Side-chain replacements in a nanobody against ribonuclease H

The target is ribonuclease H from leotiomyceta, possibly a single domain of it: MVYSMRIYVDGACRHNGKPWAKGVSACVIKNRNSGYKGWTRLLPLNPRPTNQRTEIDAIILALEQALQRYEELNGYPSLDVLIHSDSRYAVNCMEDWVYKWSSNGWLNTRGEEVVNRDIIQKASGLDDELKELGSVSYVWIPREENGEADGLCNERLDKEEREEREQENNRYTSDDSDDYYY

The starting nanobody, numbered sequentially rather than by an antibody scheme, is: EVQLVESGGGVVQPGGSLRLSCAASGFDLSVFLLYWYRQAAGIERELIASIGLLGRTEYADSVKGRFTISRDNSENTMYLQMNSLRAEDTGLYYCVKGQYPFLPSGRHEKVLHWGQGTLVTVSS

A model of the two together, with the target as the first chain:
């Protein structure tokens, strides 16, 4: 028996290159016979988020959700997981480059540690775990075919910006209120 | 240098308990699937327990309910708690990490890296 999962992932990073960069990852799980569920997660501030890191974290989120979904299934089916990403970088990492790196000690062609090794190596470990339960594959898709995951990223970032503005306003109205009520 | 070093083996009476430890050095334990295998004299190595990155565990039927695998990522160490030990649990116990490297054939095959083992003897 095979249980199929079709997962769409996206990452987004606002203020990329700035110390206050914010990164988010999202995944949407669709299955053939039911609706879908979405998740989002903020990346930690350190290491500083980048677009590349958000795309890898989105794959990690997808793999984590697939493993958790497996725990809810009856009969211990074989999994067939297909992860869709609009990031060529993330797909190349997972389908090709990670196998070379795991064999050479995670060194790039300059003999230096691979950029983003920490997050890519975590994704690789989860990929290994899923492969004990079935198959997992990664496919690139155009950005216009990834609207649901992209929307979740934007929605989460918009929410975080609203909450930051509210916290800033609350600080001036609650902590400094004896000065500001004039 | 990448190393897996088992400890905690010894002689114990039937019904007793032991806790095996596996200290990892040279790599981050938290990003790998981890396993315990055992080998009794003249028998093939047997997979007895596994633990995933999210804490999912599996056990061979022969040890289920008696053995518990765990890991402490902050100490870079994996454990095997063995309770209600029996004579047939006697053997050499290995900690093992797995990965799926790309092979020249274009297929992905699981590669296992083994510790040296720690001896457990259950005798009256």
């Amino acid at each position: 028996m095979v249980y199929s999962m079709r997962i769409y992932v996206d990452g987004a990073c606002r203020h990329n290159g700035k110390p206050w960069a914010k990164g988010v990852s999202a995944c949407v799980i669709k299955n053939r016979n039911s609706g879908y569920k979405g998740w989002t997660r903020l990346l930690p501030l350190n290491p500083r988020p980048t677009n590349q890191r958000t795309e890898i974290d989105a794959i990690i989120l997808a793999l984590e959700q697939a493993l958790q979904r497996y725990e809810e299934l009856n009969g211990y089916p074989s999994l067939d997981v297909l992860i869709h990403s609009d990031s060529r970088y993330a797909v190349n990492c997972m389908e090709d480059w990670v196998y070379k790196w795991s064999s050479n000690g995670w060194l790039n062609t300059r003999g230096e540690e691979v950029v983003n090794r920490d997050i890519i190596q975590k994704a690789s470990g989860l990929d290994d775990e899923l492969k004990e339960l079935g198959s997992v594959s990664y496919v690139w898709i155009p950005r216009e075919e990834n609207g649901e995951a992209d929307g979740l990223c934007n929605e989460r970032l918009d929410k975080e910006e609203r909450e930051e503005r509210e916290q800033e306003n609350n600080r001036y109205t609650s902590d400094d209120s004896d000065d500001y009520y004039y | 240098e990448v190393q897996l070093v088992e400890s905690g083996g010894g002689v114990v009476q039937p019904g007793g308990s032991l806790r095996l430890s596996c200290a990892a050095s040279g790599f981050d334990l938290s990003v790998f699937l981890l396993y315990w295998y055992r080998q009794a004299a003249g028998i093939e190595r047997e997979l007895i327990a596994s633990i995933g990155l999210l804490g999912r565990t599996e056990y061979a039927d022969s040890v289920k309910g008696r053995f518990t695998i765990s890991r402490d990522n902050s100490e870079n160490t994996m454990y095997l708690q063995m309770n209600s030990l029996r004579a047939e649990d006697t053997g050499l116990y290995y900690c093992v990490k797995g990965q799926y490297p790309f092979l020249p054939s274009g297929r992905h095959e699981k590669v296992l890296h083994w510790g040296q083992g720690t001896l457990v003897t259950v005798s009256s």

All structures and binding effects here are computed, and only experiments could confirm them.

The first step makes the replacement P101I in the binder's CDR3, and it is predicted to be beneficial. The proline only grazes target Y99, S102 and S103, and the isoleucine grazes just Y99. The gains appear nearby: binder Y100 adds a backbone hydrogen bond to target D128, while binder H108 now hydrogen-bonds to target Y99 and rests against K131. Removing the rigid proline may let the loop settle more comfortably. This variant becomes the incumbent, the best design so far, on which the next step is built and against which it is judged.

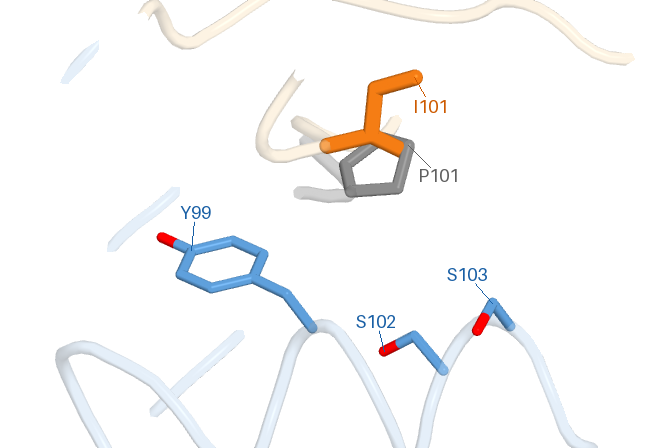
P101I beside target Y99, S102 and S103, with the old side chain in gray, the new one in orange and target residues in blue. Each close-up shows one of several predicted models, with close polar atoms joined by dashes; only those that persist from model to model count as bonds in the text.

Y100H, next door in CDR3, is predicted to be strongly deleterious. The tyrosine lies against target D128, K131 and E132, with hydrogen bonds to D128 and E132. Histidine engages only D128, and binder H108 loses its new contacts with target Y99 and K131. The smaller ring apparently covers less of this helix and finds nothing in exchange.

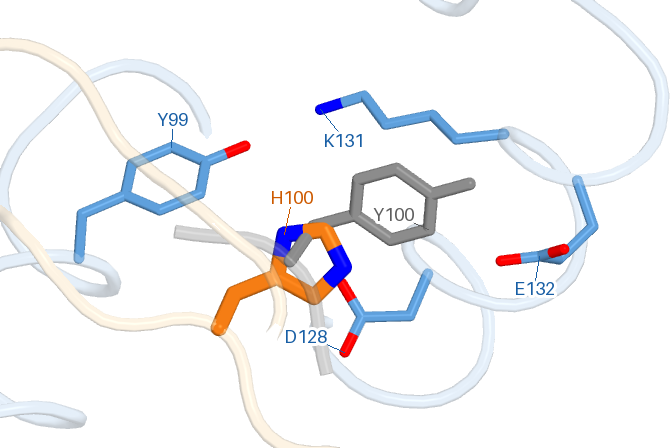
Y100H with target Y99, D128, K131 and E132.

For Q99E, also in CDR3, the prediction is deleterious. Either side chain only brushes target S102 and D128, but binder Y100 stops packing against target E132. A new negative charge close to target D128 is a plausible cost, even without firm contact.

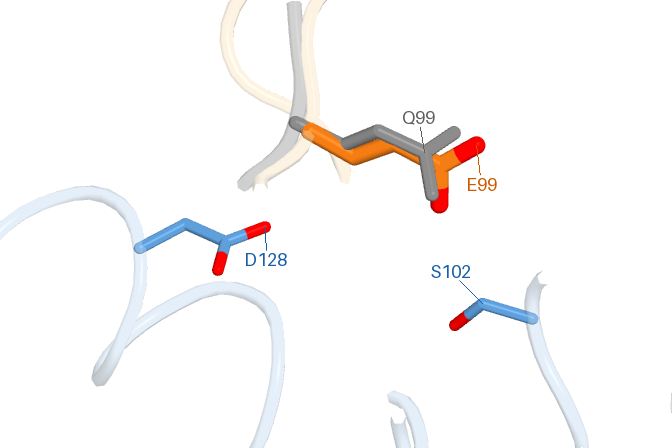
Q99E near target S102 and D128.

The next step, H108Q in CDR3, is predicted to be deleterious. Histidine hydrogen-bonds to target Y99 and packs against both Y99 and K131, whereas glutamine hardly reaches K131. Glutamine can form hydrogen bonds too, so the shape and placement of the histidine ring probably matter as well as its polarity.

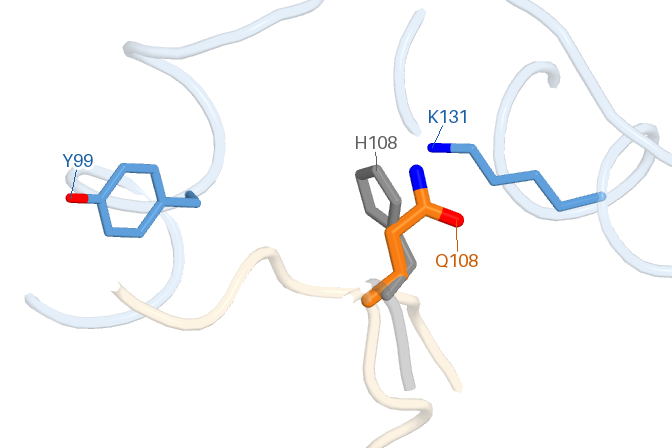
H108Q with target Y99 and K131.

K110D reverses a charge near the end of CDR3 and is predicted to be strongly deleterious. The lysine forms a salt bridge with target E132. The variant cannot be placed reliably on the target, so there are no new contacts to read, though repulsion between the aspartate and E132 is a reasonable guess.

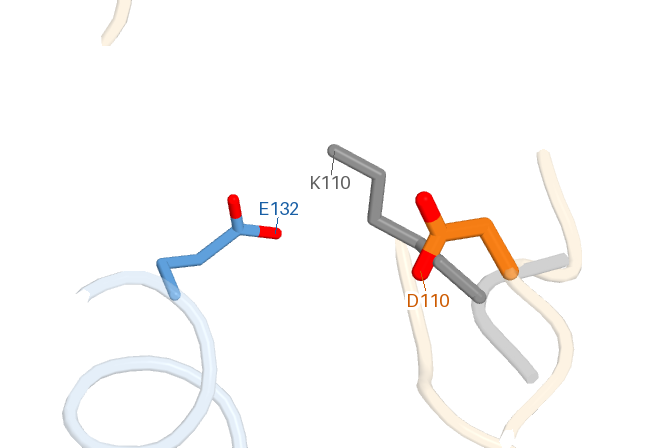
K110D with target E132.

In CDR2, the replacement E58K is predicted to be beneficial. Neither residue keeps a steady contact with the target, so contacts do not explain the result. The target site is rich in acidic residues, and exchanging a negative charge for a positive one may improve attraction at a distance. The incumbent now carries P101I and E58K.

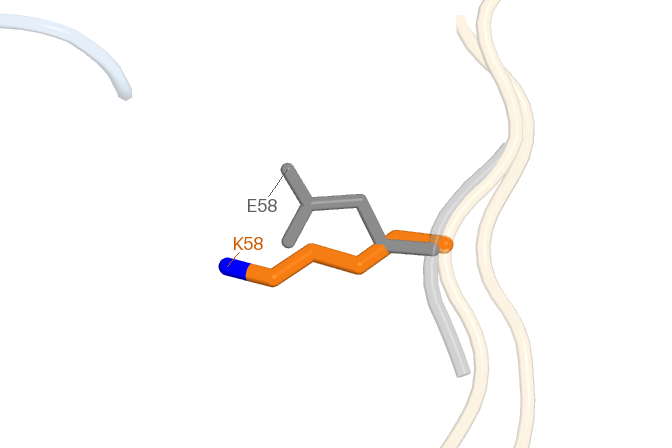
E58K, with no target residue close enough to be drawn.

Q99A shortens a CDR3 side chain, with an effect predicted to be deleterious. Glutamine skims target S102 and D128, and alanine retains only the faint contact with D128. So small a difference explains little, but glutamine is now preferred here over both an acidic residue and a small one.

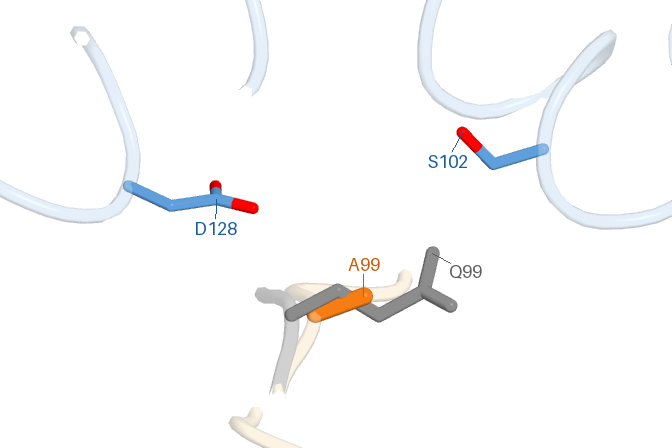
Q99A near target S102 and D128.

The following step combines L53N and L54I in CDR2, and the pair is predicted to be strongly deleterious. Binder L53 packs against target G125 and L126. Asparagine keeps the L126 contact and the backbone hydrogen bond to target E129, but meets G125 through a hydrogen bond to its backbone. Binder L54 spans target E64, L67 and L126, while isoleucine reaches only L67. Elsewhere, binder V31 loses target K122, and binder Y35 gains a hydrogen bond to target E132. Poorer nonpolar packing around L126 is the likely cost, although neither replacement can be blamed alone.

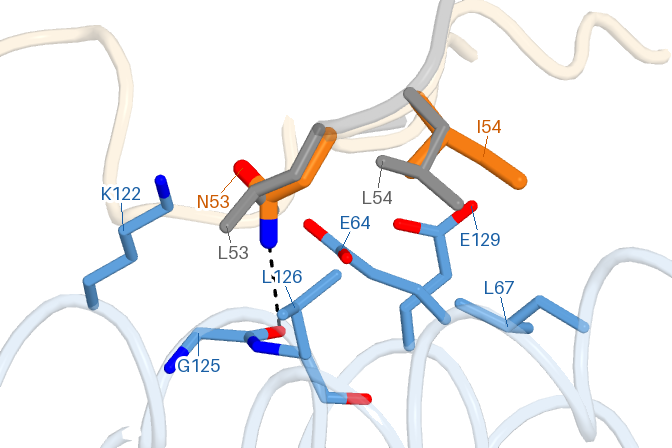
L53N and L54I with target E64, L67, K122, G125, L126 and E129.

L33S, in CDR1, is predicted to be highly deleterious. Leucine lies across target D128, E129 and E132, while serine scarcely meets E129, and binder Y100 also loses its packing against target K131. Acidic side chains have carbon stems that offer a packing surface, and serine seems too short to use them.

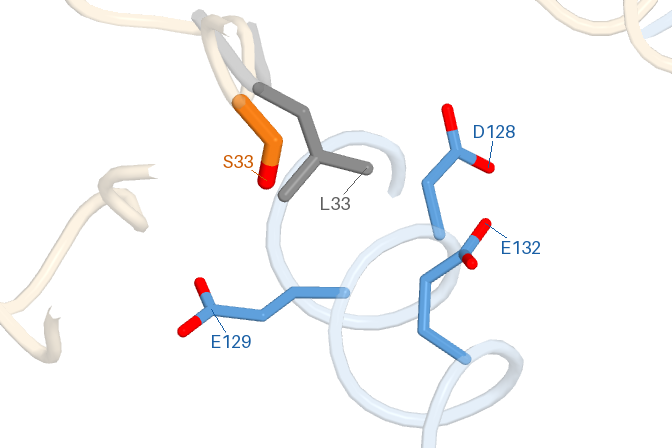
L33S with target D128, E129 and E132.

Y100K and K110A are made together in CDR3 and are predicted to be strongly beneficial. Where the tyrosine lies along target D128, K131 and E132, the new lysine takes up a different position. It packs against target V98 and Y99, hydrogen-bonds to the side chain and backbone of S124, and forms salt bridges with D127 and D128, while its own backbone bonds to S102. This suits lysine, whose long carbon stem ends in a charged hydrogen-bond donor.

Binder A110 gives up the salt bridge to target E132, but binder Y35 now packs against that glutamate and hydrogen-bonds to it. Binder Q99 gains a hydrogen bond to the backbone of target S102, and binder L33 loses contact with target D128. The contacts point toward the new lysine, though this step cannot divide the credit. Both replacements join P101I and E58K in the incumbent.

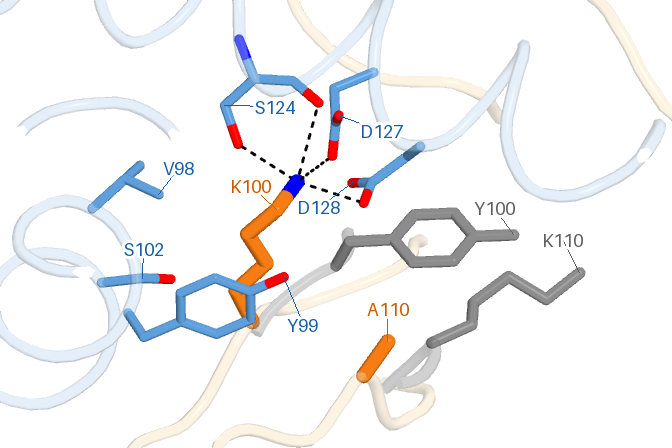
Y100K and K110A, with the old binder laid onto the new pose, beside target V98, Y99, S102, S124, D127 and D128.

At binder position 100, K100F is predicted to be strongly deleterious. Phenylalanine packs against target Y99, D128 and K131 but can form neither the salt bridges nor the hydrogen bonds to S124. Binder F102 also loses its contacts with the target's own K100 and S103, and binder Y35 no longer packs against target E132. Nonpolar bulk appears to be a poor substitute for the lysine's polar network.

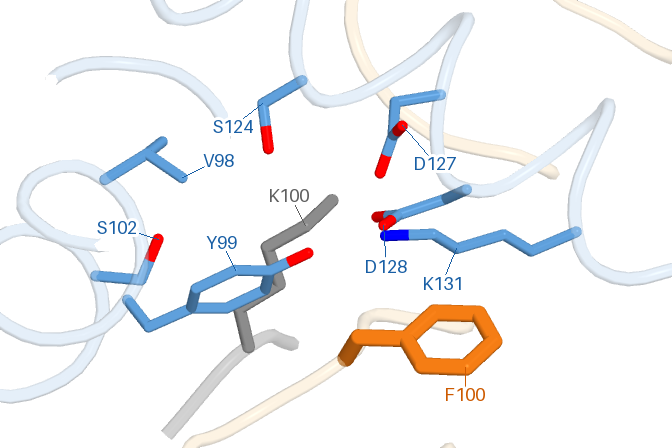
Binder K100F with target V98, Y99, S102, S124, D127, D128 and K131.

K100Q puts a flexible, uncharged side chain in the same place, and the prediction is strongly deleterious. Of the lysine's contacts, only the packing against target Y99 survives. Binder F102 again lets go of target K100 and S103, and binder H108 loses a hydrogen bond to the backbone of target E95. Polarity without lysine's reach and charge seems insufficient.

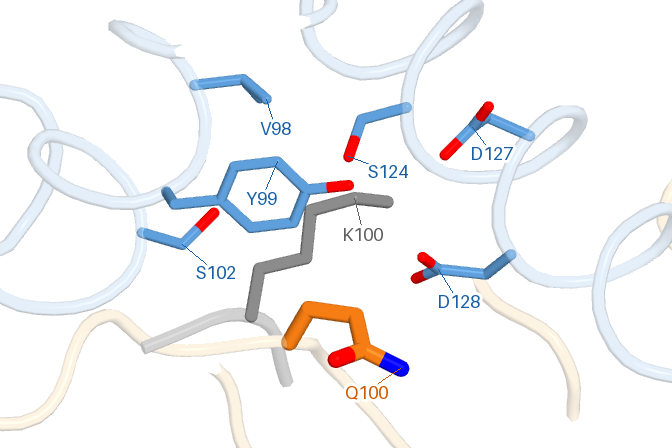
Binder K100Q with target V98, Y99, S102, S124, D127 and D128.

Further along CDR3, F102R is predicted to be deleterious by a large margin. Phenylalanine packs against target Y99 and K100, and its backbone hydrogen-bonds to target S103. Arginine keeps Y99 but turns to a salt bridge with target D96 and a hydrogen bond to the backbone of E95. Binder L33 and K100 gain contacts with target D128, yet binder K100 loses target V98, binder Q99 loses its bond to target S102, and binder Y35 stops packing against target E132. The new salt bridge apparently cannot pay for this rearrangement.

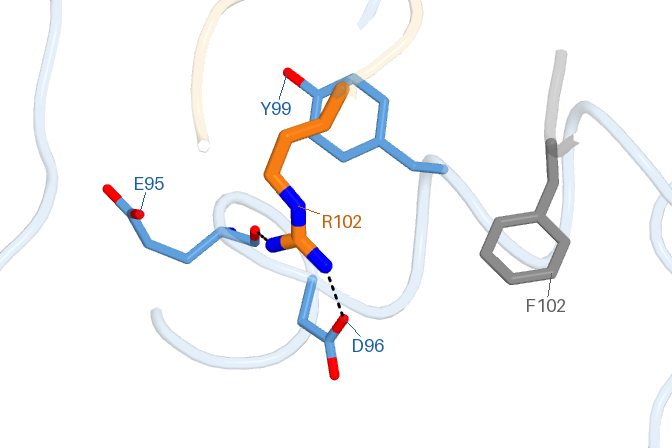
F102R, with the old binder laid onto the new pose, beside target E95, D96 and Y99.

K100Y returns the binder's original tyrosine while keeping A110, and it is predicted to be strongly deleterious. The lysine's network gives way to packing against target D128 alone. Binder L33 regains D128, but binder Y35, Q99 and F102 each lose contact with part of the target. Because only position 100 changes, this step isolates the lysine as a major contributor to predicted binding when A110 is present. Whether the alanine itself helps remains open.

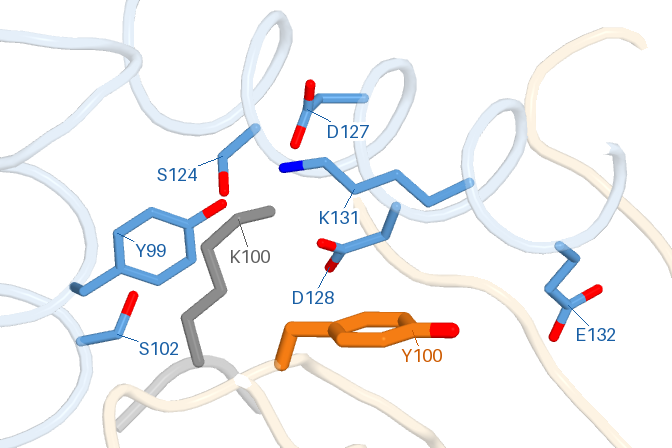
Binder K100Y with target Y99, S102, S124, D127, D128, K131 and E132.

H108W enlarges a CDR3 ring and is predicted to be highly deleterious. In the incumbent, histidine hydrogen-bonds to target D96 and the backbone of E95 while packing against D96 and Y99. Tryptophan retains only the Y99 contact. Its larger ring probably cannot present a hydrogen-bond donor in the same place.

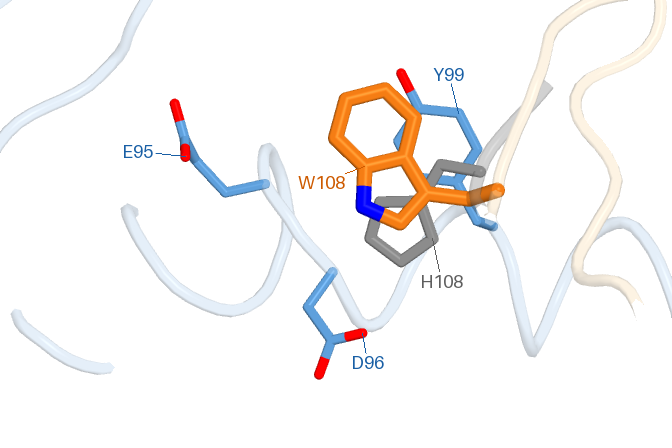
H108W with target E95, D96 and Y99.

The CDR1 replacement F32R is predicted to be deleterious. Phenylalanine lightly touches target Q121, and arginine finds no lasting partner. The contacts say little about the cause, though the ring may help support the binder's loops. Added positive charge is evidently not favored everywhere, even against an acidic target.

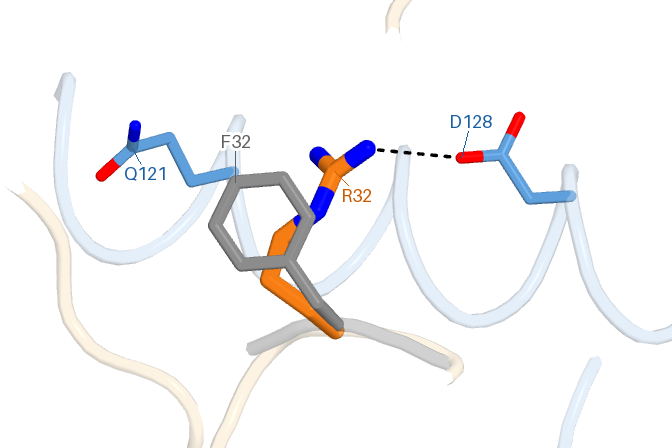
F32R near target Q121 and D128.

Pairing K100Y with H108Y in CDR3 is predicted to be strongly deleterious. Binder Y100 packs against target D128 and K131 and makes a backbone hydrogen bond to D128, but the salt bridges are gone. Binder Y108 keeps target Y99 without the histidine's bonds to E95 and D96. Binder Q99 and F102 also lose their hydrogen bonds to the target, although binder L33 regains D128. Since K100Y is already very costly alone, the share due to H108Y is unknown.

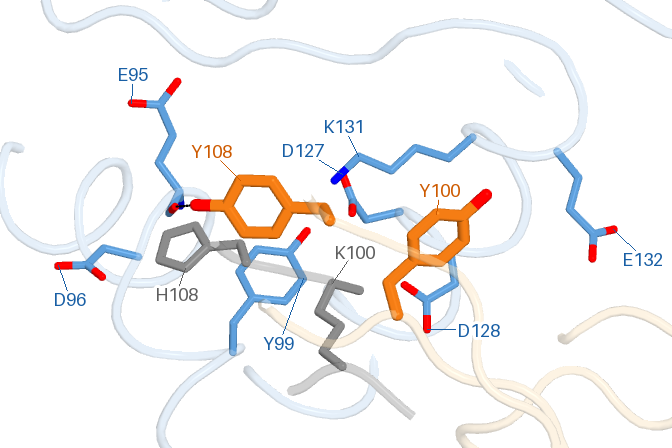
Binder K100Y and H108Y with target E95, D96, Y99, D127, D128, K131 and E132.

With K100H in the binder, the effect is predicted to be strongly deleterious. Histidine packs against target Y99, D128 and K131 and hydrogen-bonds to D128, but it engages neither S124 nor D127. Binder F102 loses target K100 and S103, and binder Y35 loses its packing against target E132. Like the other alternatives tried here, histidine seems to lack the combination of a slender stem and a dependable positive charge.

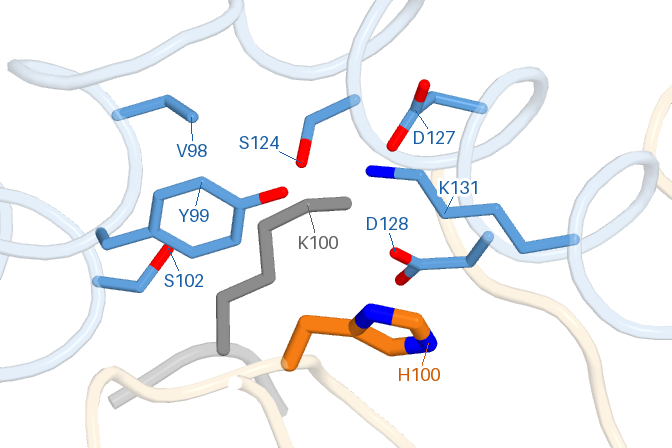
Binder K100H with target V98, Y99, S102, S124, D127, D128 and K131.

The best design overall carries E58K, Y100K, P101I and K110A. It is predicted to bind far better than the start, and its interface is modelled with confidence. Its sequence is: EVQLVESGGGVVQPGGSLRLSCAASGFDLSVFLLYWYRQAAGIERELIASIGLLGRTKYADSVKGRFTISRDNSENTMYLQMNSLRAEDTGLYYCVKGQKIFLPSGRHEAVLHWGQGTLVTVSS

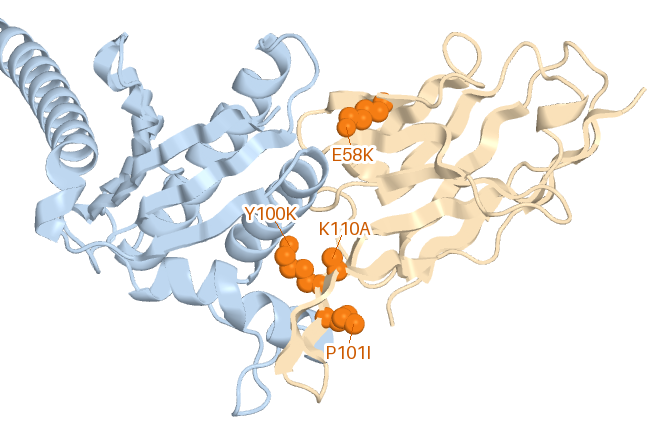
The whole final complex, with the target in pale blue, the binder in pale orange and the side chains that differ from the start as orange spheres.

Against this helical, largely acidic site, the predictions favor a positive charge in a precise place. Lysine at binder position 100 reaches target S124, D127 and D128, and aromatic residues, histidine and glutamine all fall far short of it. Around it, the favored CDR3 has glutamine at 99 to bond with the backbone of target S102, isoleucine rather than proline at 101, phenylalanine at 102 to cover target Y99 and K100, and a compact histidine at 108 to bond with target E95 and D96.

The other loops supply much of the packing. The predictions favor leucine at binder position 33 against target E129 and E132, and the leucine pair at 53 and 54 around target L126. Binder V31 against target Q121 and K122, binder Y35 against E132, and binder R56 against E71 and E129 complete the modelled interface, though none of these is varied. Away from direct contact, lysine is preferred to glutamate at binder position 58, and alanine is acceptable at 110 alongside the lysine at 100.

The changes to avoid, by these predictions, are acidic residues at binder positions 99 and 110, shortened side chains at 33 and 99, glutamine or tryptophan at 108, and arginine in place of the phenylalanines at 32 and 102. A new salt bridge appears worthwhile here only when the surrounding packing and hydrogen bonds largely survive it.